Biochemist: How does a small protein grip a surface that mixes oily and aromatic side chains with polar and charged ones? The target is a DUF4279 domain-containing protein from Oceanobacillus, and the design is a 78-residue minibinder.

Target: MERTIFVTFMFYTMFGEDESRTYKHFNPNEITKKLKTIPIHIQNYEPNYTGNVRSRIPSNAEIASWIYRVGSSEVIHDEDLYPQVYVEELLKVLDKQLFNESNKEAIKDILSEYDAYCSLEIYTFGFGNLIESITAPSSILLTLGELGADLEVNTHSEPLSYYLETAYKYKRLFQS

Starting binder: MSRFTQRLLEAAVKAHRDKPPEEVAQALRELIARNLDHFAEALGRPIPVRVPPYDVLILPDGRVFVNGKEIPYRPRRR

Predicted structure:
């Protein structure tokens, strides 16, 4: 079975939950500059209240995100892989690359500026029921607490290719 | 499915809770189509979204049910 593991750190905004929320322009390129770290994915969607975006998403709902990823969507062919050890190593790499002291202060500023959420997410694909435990280094847990970041573990029995194929079928159903 | 993805779907339903089911379903379809890279993992199984008064089910094949009734895809015209 095809197997994939990666970890992400993400900023995101959610407007449109109610009328009390104040619109704030989310700028993923500014996040990249402040963190001096190139994200794997940027989405800058917002209803343009000054008139240039023709969106069918309701005016009260917005999505914008900035995603950093460690690990690969490439298939892991090692049948003796211990996923809990691999996840721990990816987390250590992410900690080193992203959670230096300068960046931690910048992340706090970003969260405040955009009224944003952040999360650290662990993804595994194609392990079925073989994942028994996940260990996160204590330094990561301390940093997540300092930042107010969620930790999520998303284990998926099927290979990543299964979910990507499903997503492409979905896209084809809604011809633009 | 990540908490980000769940929160986003719930926000979209909340924004349309005073609208007919057809508008809710259309909003969800557009949201998913525009953000497919966030939804890929979630689309591998049925996605329930419960935000009163609506109980929505989104299927990987593109069908959307609102309160148990299938809402067919209808591109908006004007």
């Amino acid at each position: 079975m095809e197997r994939t593991i990666f970890v992400t750190f993400m900023f995101y905004t959610m407007f449109g939950e109610d009328e009390s929320r104040t619109y704030k322009h989310f700028n993923p390129n500014e996040i990249t500059k402040k963190l001096k770290t190139i994200p794997i994915h940027i989405q800058n969607y917002e209803p343009n209240y000054t008139g240039n975006v023709r969106s069918r998403i309701p005016s009260n709902a917005e999505i914008a995100s900035w995603i950093y990823r460690v690990g690969s969507s490439e298939v892991i062919h090692d049948e003796d892989l211990y996923p809990q050890v691999y996840v721990e190593e990816l987390l250590k790499v992410l900690d080193k690359q992203l959670f230096n002291e300068s960046n931690k202060e910048a992340i706090k500023d970003i969260l405040s500026e955009y009224d944003a959420y952040c999360s650290l997410e662990i993804y595994t694909f194609g392990f079925g029921n073989l994942i028994e435990s996940i260990t996160a280094p204590s330094s990561i847990l301390l940093t997540l607490g300092e930042l107010g970041a969620d930790l999520e573990v998303n284990t998926h029995s099927e290979p990543l290719s299964y979910y990507l194929e499903t997503a492409y079928k979905y896209k084809r159903l809604f011809q633009s | 499915m990540s908490r980000f993805t769940q929160r986003l779907l719930e926000a979209a339903v909340k924004a349309h809770r005073d609208k007919p089911p057809e508008e809710v379903a259309q909003a969800l379809r557009e949201l998913i189509a525009r953000n497919l890279d966030h939804f890929a993992e979630a689309l591998g199984r049925p996605i329930p979204v419960r935000v009163p008064p609506y109980d929505v089910l989104i299927l990987p094949d593109g069908r959307v049910f609102v309160n148990g009734k299938e809402i067919p895809y209808r591109p908006r015209r004007r």

Structural biologist: It must cover nonpolar surface without leaving buried polar groups unpartnered. Every structure and outcome here is computed, not measured. Each round is compared with the parent, the best design so far.

Biochemist: What does His38Tyr do in the binder's helix 3?

Structural biologist: It scores level with the parent and is not kept. Tyr38 rests against target Tyr45 and Ile63 and hydrogen-bonds to Ser65, but the starting binder has no reliable placement for comparison.

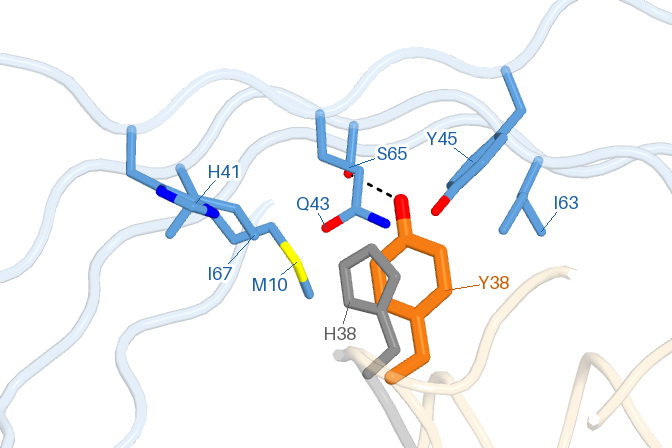
His38Tyr near target Tyr45, Ile63 and Ser65, with the old side chain gray, the new one orange and target residues blue. Here and below, any dashes link polar atoms that lie close in one sampled model; the text follows the consensus of the predictions, so the two can differ.

Biochemist: And Glu30Val, in helix 2?

Structural biologist: Computed binding holds steady, so the parent stays. With either the acid or valine, the binder's placement is uncertain.

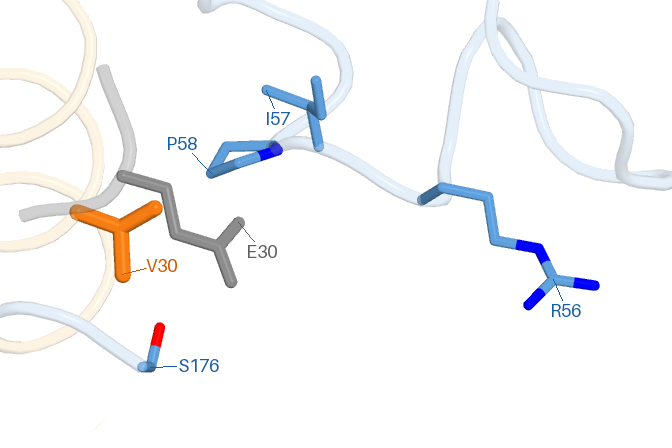
Glu30Val with target Arg56, Ile57 and Pro58.

Biochemist: What about Arg29Leu with Ile32Tyr, on that same helix?

Structural biologist: The pair scores below the parent and is dropped. Neither design docks convincingly, so contacts cannot say why.

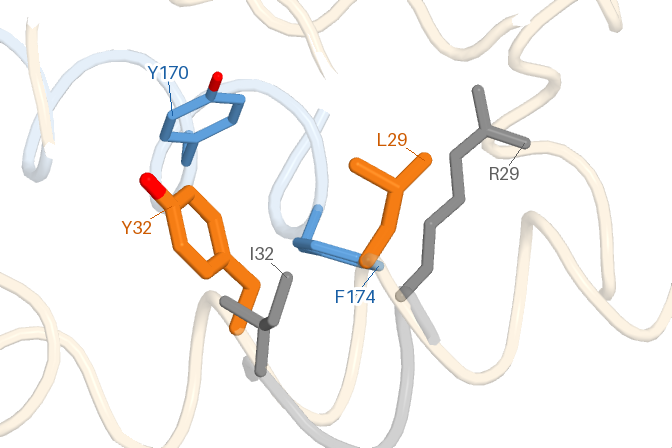
Arg29Leu and Ile32Tyr with target Tyr170 and Phe174.

Biochemist: Asp18Gly in a loop, with Tyr54Phe in strand 2?

Structural biologist: There is no appreciable change, and neither is kept. Removing a charge and a hydroxyl leaves the docking unresolved.

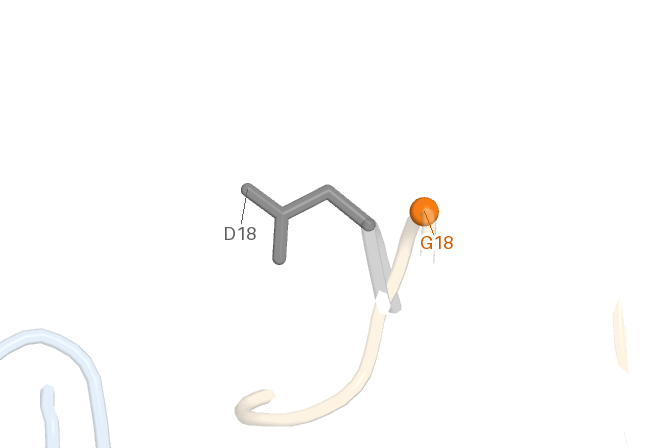
Asp18Gly, with no target residue near enough to draw.

Biochemist: How does Ala15Ser fare in helix 1?

Structural biologist: It ties with the parent, so alanine stays. The added hydroxyl brings no dependable binding geometry.

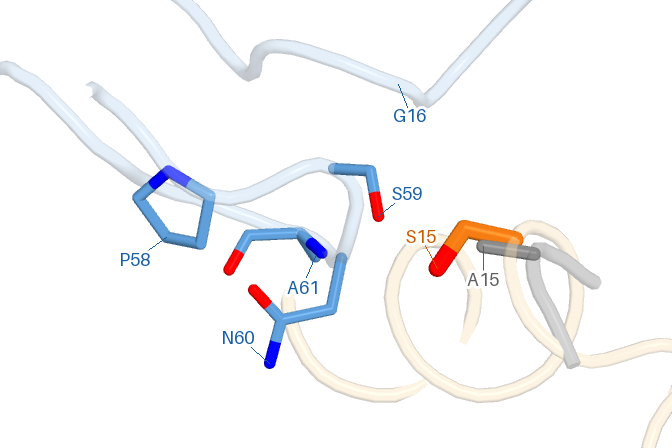
Ala15Ser with target Pro58, Ser59 and Asn60.

Biochemist: And Ala40Glu, in helix 3?

Structural biologist: Computed binding goes up, making this the new parent. The binder now has a credible placement, with Glu40 against target Leu164 and Ala167. Its methylenes may reach that helix better than alanine's methyl, though the earlier contacts are unknown.

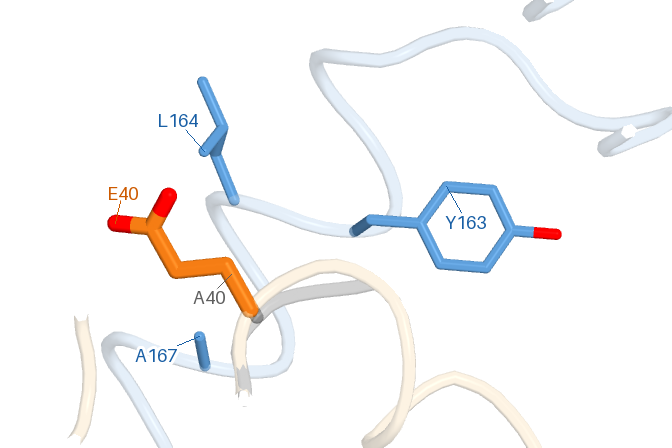
Ala40Glu with target Tyr163, Leu164 and Ala167.

Biochemist: What follows from Arg3Met in helix 1?

Structural biologist: It scores below the parent, so arginine stays. Methionine preserves the backbone hydrogen bond to target Glu152 but loses the salt bridge to Asp150, suggesting that the positive charge matters. Hydrogen bonds from binder Glu41, Gly44 and Tyr73 also disappear.

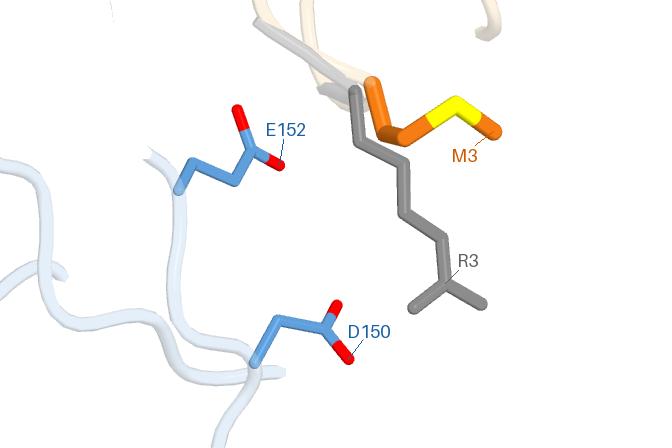
Arg3Met with target Asp150 and Glu152.

Biochemist: And Ala12Gln, further along that helix?

Structural biologist: Computed binding goes up sharply, and Gln12 is carried forward. Alanine only grazes target Ala61, whereas glutamine lies against Asn60 and Ala61, hydrogen-bonding to the former and to the latter's backbone. Binder Leu31 also gains contact with target Ala61, and binder Ala33 with target Phe174. The gain could reflect this wider settling rather than the amide itself.

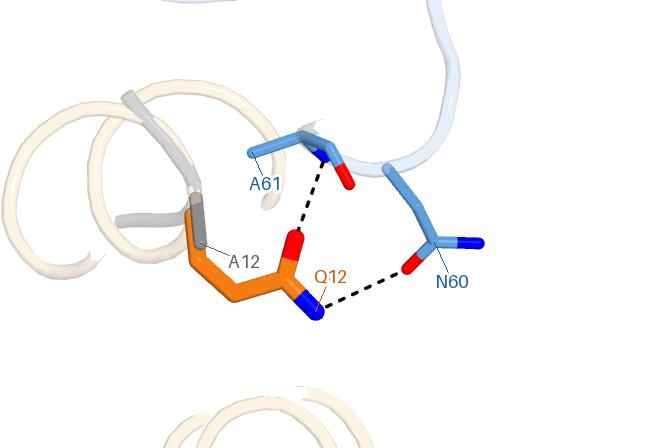
Ala12Gln with target Asn60 and Ala61.

Biochemist: What about Leu8Val in helix 1 with Glu40Ser in helix 3?

Structural biologist: They score far below the parent and are discarded. Leu8 nestles among target Met14, Ala61, Glu62 and Ile63, while valine merely brushes Met14 and Ile63. Binder Ser40 keeps target Leu164 but loses Ala167. The binder shifts, forming some new contacts but parting its Gln12 from target Asn60. Shorter reach is a plausible cause at either position.

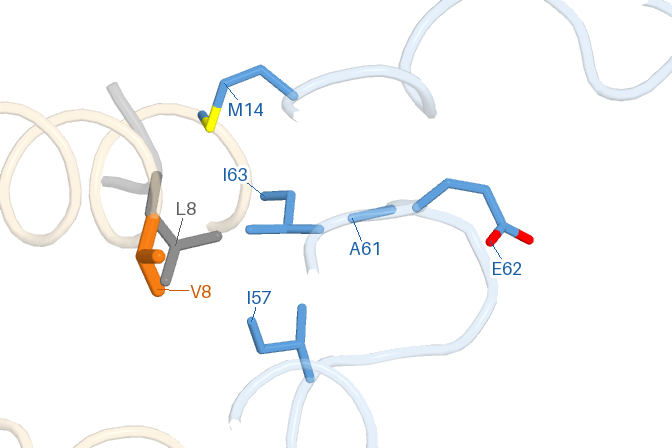
Leu8Val with target Met14, Ala61, Glu62 and Ile63.

Biochemist: Leu31Glu in helix 2, together with His38Val?

Structural biologist: Computed binding goes down, and the parent stands. Position 31 trades nonpolar contact with target Ala61 for a hydrogen bond to Tyr45. Binder Val38 still meets target His41, but lacks histidine's contact with Ile63 and hydrogen bond to Ser65. Either substitution could be responsible.

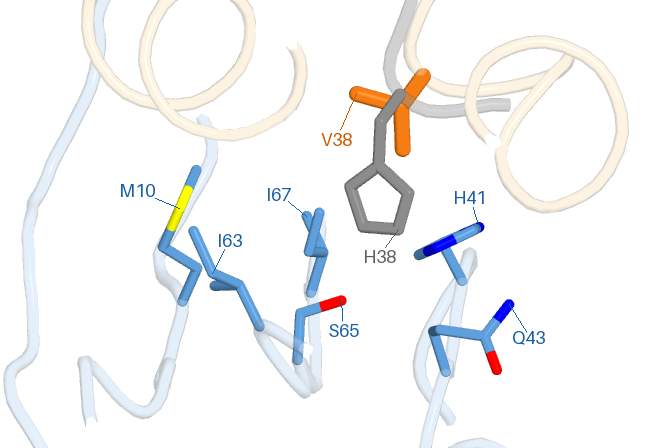
His38Val with target His41, Ile63 and Ser65.

Biochemist: What does Ala33Gly do in helix 2?

Structural biologist: It scores far below the parent, so alanine remains. Without the methyl, contact with target Phe174 nearly vanishes, and binder Phe4, Gln12 and Leu31 lose interactions too. Glycine's flexibility may loosen the helix, which would account for such distant effects.

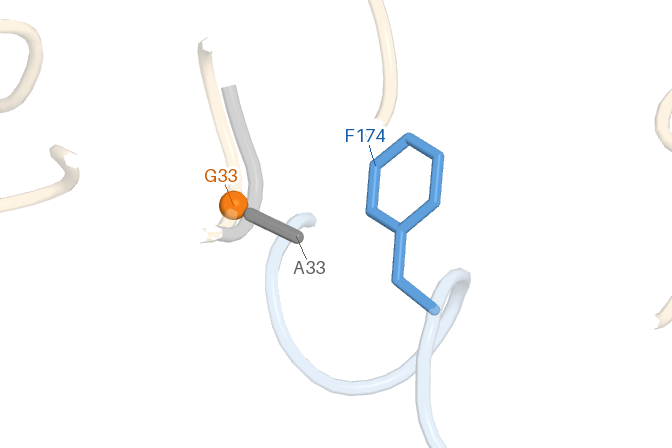
Ala33Gly with target Phe174.

Biochemist: And Phe4Met in helix 1 with Glu41Phe in helix 3?

Structural biologist: The pair scores above the parent and replaces it. Met4 retains contact with target Met10, Tyr12 and Ile63, losing Glu121. Binder Phe41, like the glutamate, meets target Tyr123, Phe125 and His156, but adds Phe6 and Leu160, with a backbone hydrogen bond to His156. A ring probably suits this largely aromatic pocket better than a carboxylate, although neither substitution is tested alone. Some contacts lapse, including binder Ala33 with target Phe174 and binder Glu40 with target Ala167.

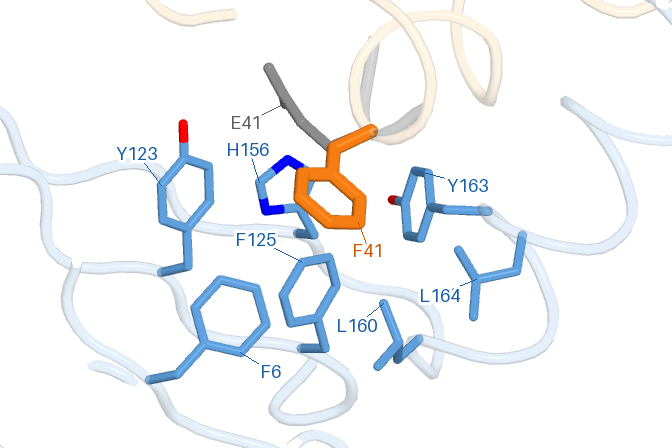
Glu41Phe with target Phe6, Tyr123, Phe125, His156 and Leu160.

Biochemist: How about Leu8Glu?

Structural biologist: Computed binding goes down, so leucine is retained. Glutamate reaches target Ile63 but loses Met14, and its charge probably sits poorly beside these oily side chains. Binder Arg7 and His16 also lose contacts, though binder Arg34 gains a salt bridge to target Glu62.

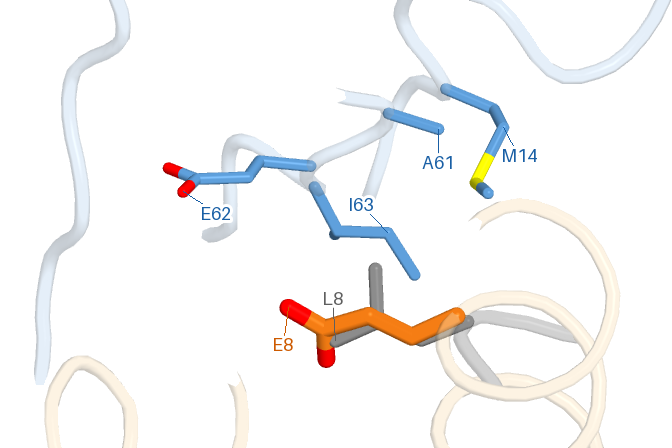
Leu8Glu with target Met14 and Ile63.

Biochemist: Arg34Lys, in helix 2?

Structural biologist: It scores about even with the parent and is not adopted. Arginine skims target Asn60 and Ala61, while lysine pairs with Glu46. The cost of shedding water may offset that salt bridge.

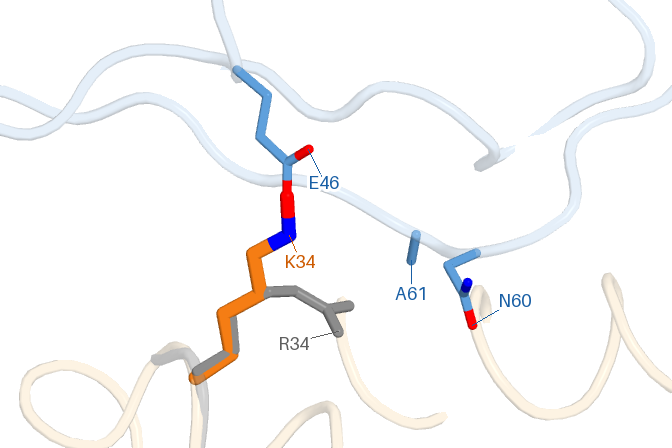
Arg34Lys with target Glu46, Asn60 and Ala61.

Biochemist: What comes of Asp61Tyr, in a binder loop?

Structural biologist: Computed binding hardly moves, and aspartate stays. A glancing contact with target Leu173 gives way to a ring lying against Lys169, and binder Arg29 gains a backbone hydrogen bond to target Tyr170, with no evident benefit.

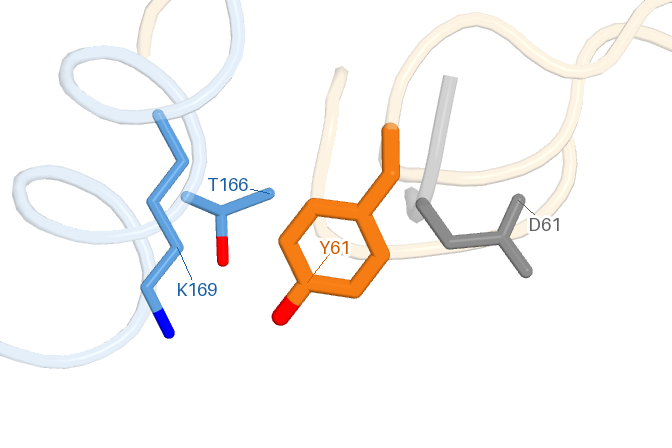
Asp61Tyr with target Thr166 and Lys169.

Biochemist: And Pro75Tyr, also in a loop?

Structural biologist: It ties, leaving the parent in place. Neither residue holds a lasting contact with the target, which may be why. Elsewhere, binder Arg17 comes near the similarly charged target Arg21.

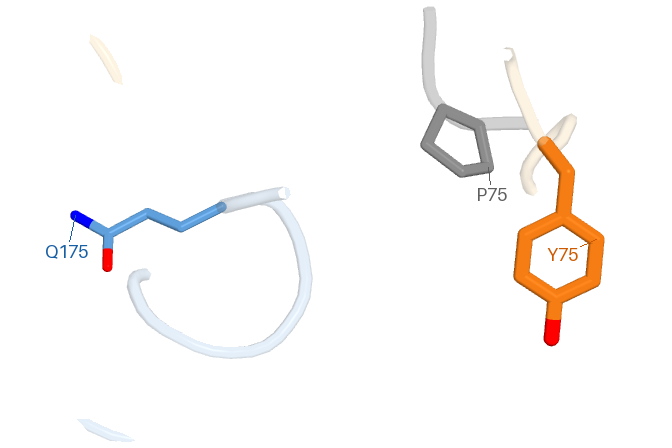
Pro75Tyr with target Gln175.

Biochemist: What about Ala15Val?

Structural biologist: Computed binding is essentially unchanged, so valine is not kept. It extends alanine's contact with target Asn60 to Gly16, Pro58 and Ser59. Binder Arg17, however, loses its salt bridge to target Glu19, so gains and losses may cancel.

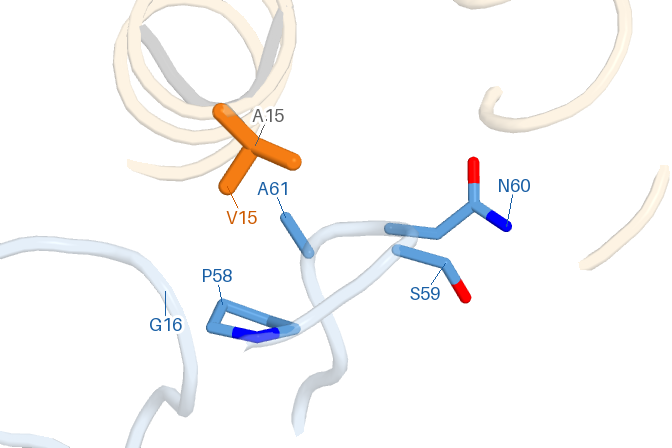
Ala15Val with target Gly16, Pro58, Ser59 and Asn60.

Biochemist: And Gln12Gly?

Structural biologist: It scores level with the parent, which keeps glutamine. Glycine gives up the hydrogen bonds to target Asn60 and Ala61, so they appear dispensable here. Binder Ala11 now meets target Gly16, and binder Ala27 gains a backbone hydrogen bond to target Asn60, perhaps compensating. Glutamine's own contacts thus do not fully explain its earlier advantage over alanine.

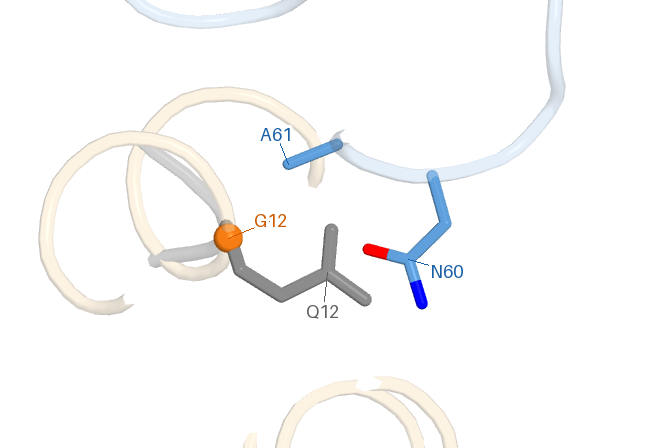
Gln12Gly with target Asn60 and Ala61.

Biochemist: Which design is best overall?

Structural biologist: The one carrying Ala40Glu, Ala12Gln, Phe4Met and Glu41Phe. It scores far above the start and has a confidently predicted interface.

Final binder: MSRMTQRLLEAQVKAHRDKPPEEVAQALRELIARNLDHFEFALGRPIPVRVPPYDVLILPDGRVFVNGKEIPYRPRRR

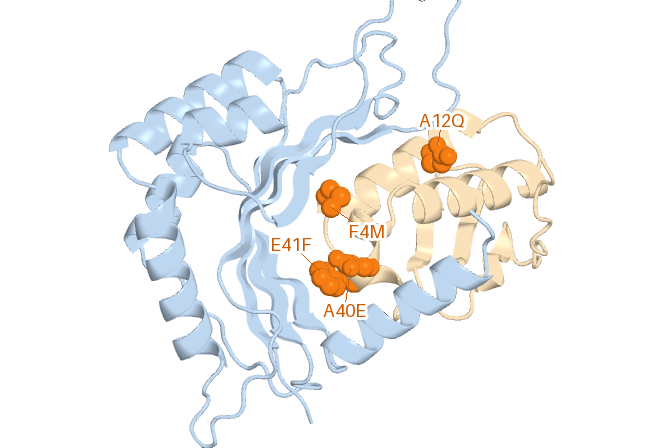
The final complex, with the target pale blue, the binder pale orange and side chains that differ from the start as orange spheres.

Biochemist: So what does this target want from a binder?

Structural biologist: The predictions favor an interface carried mainly by helices 1 and 3. On helix 1, they favor a positive charge at position 3 facing target Asp150, a nonpolar residue at 4 against target Met10, Tyr12 and Ile63, and leucine at 8 against target Met14 and Ile63. At 12, glutamine outscores alanine, though glycine does as well as glutamine in a later parent.

On helix 3, the favored design has histidine at 38 hydrogen-bonding to target Ser65, glutamate at 40, and phenylalanine at 41 among target Phe6, Tyr123 and Phe125. Support for that phenylalanine is shared with binder Met4.

The predictions argue against removing the charge at binder position 3, putting an acid at 8, or placing glycine at 33. Shortening 8 and 40 together is also disfavored, as is pairing Leu31Glu with His38Val or Arg29Leu with Ile32Tyr. Extra contacts at 15, 34 and 61 bring no predicted gain.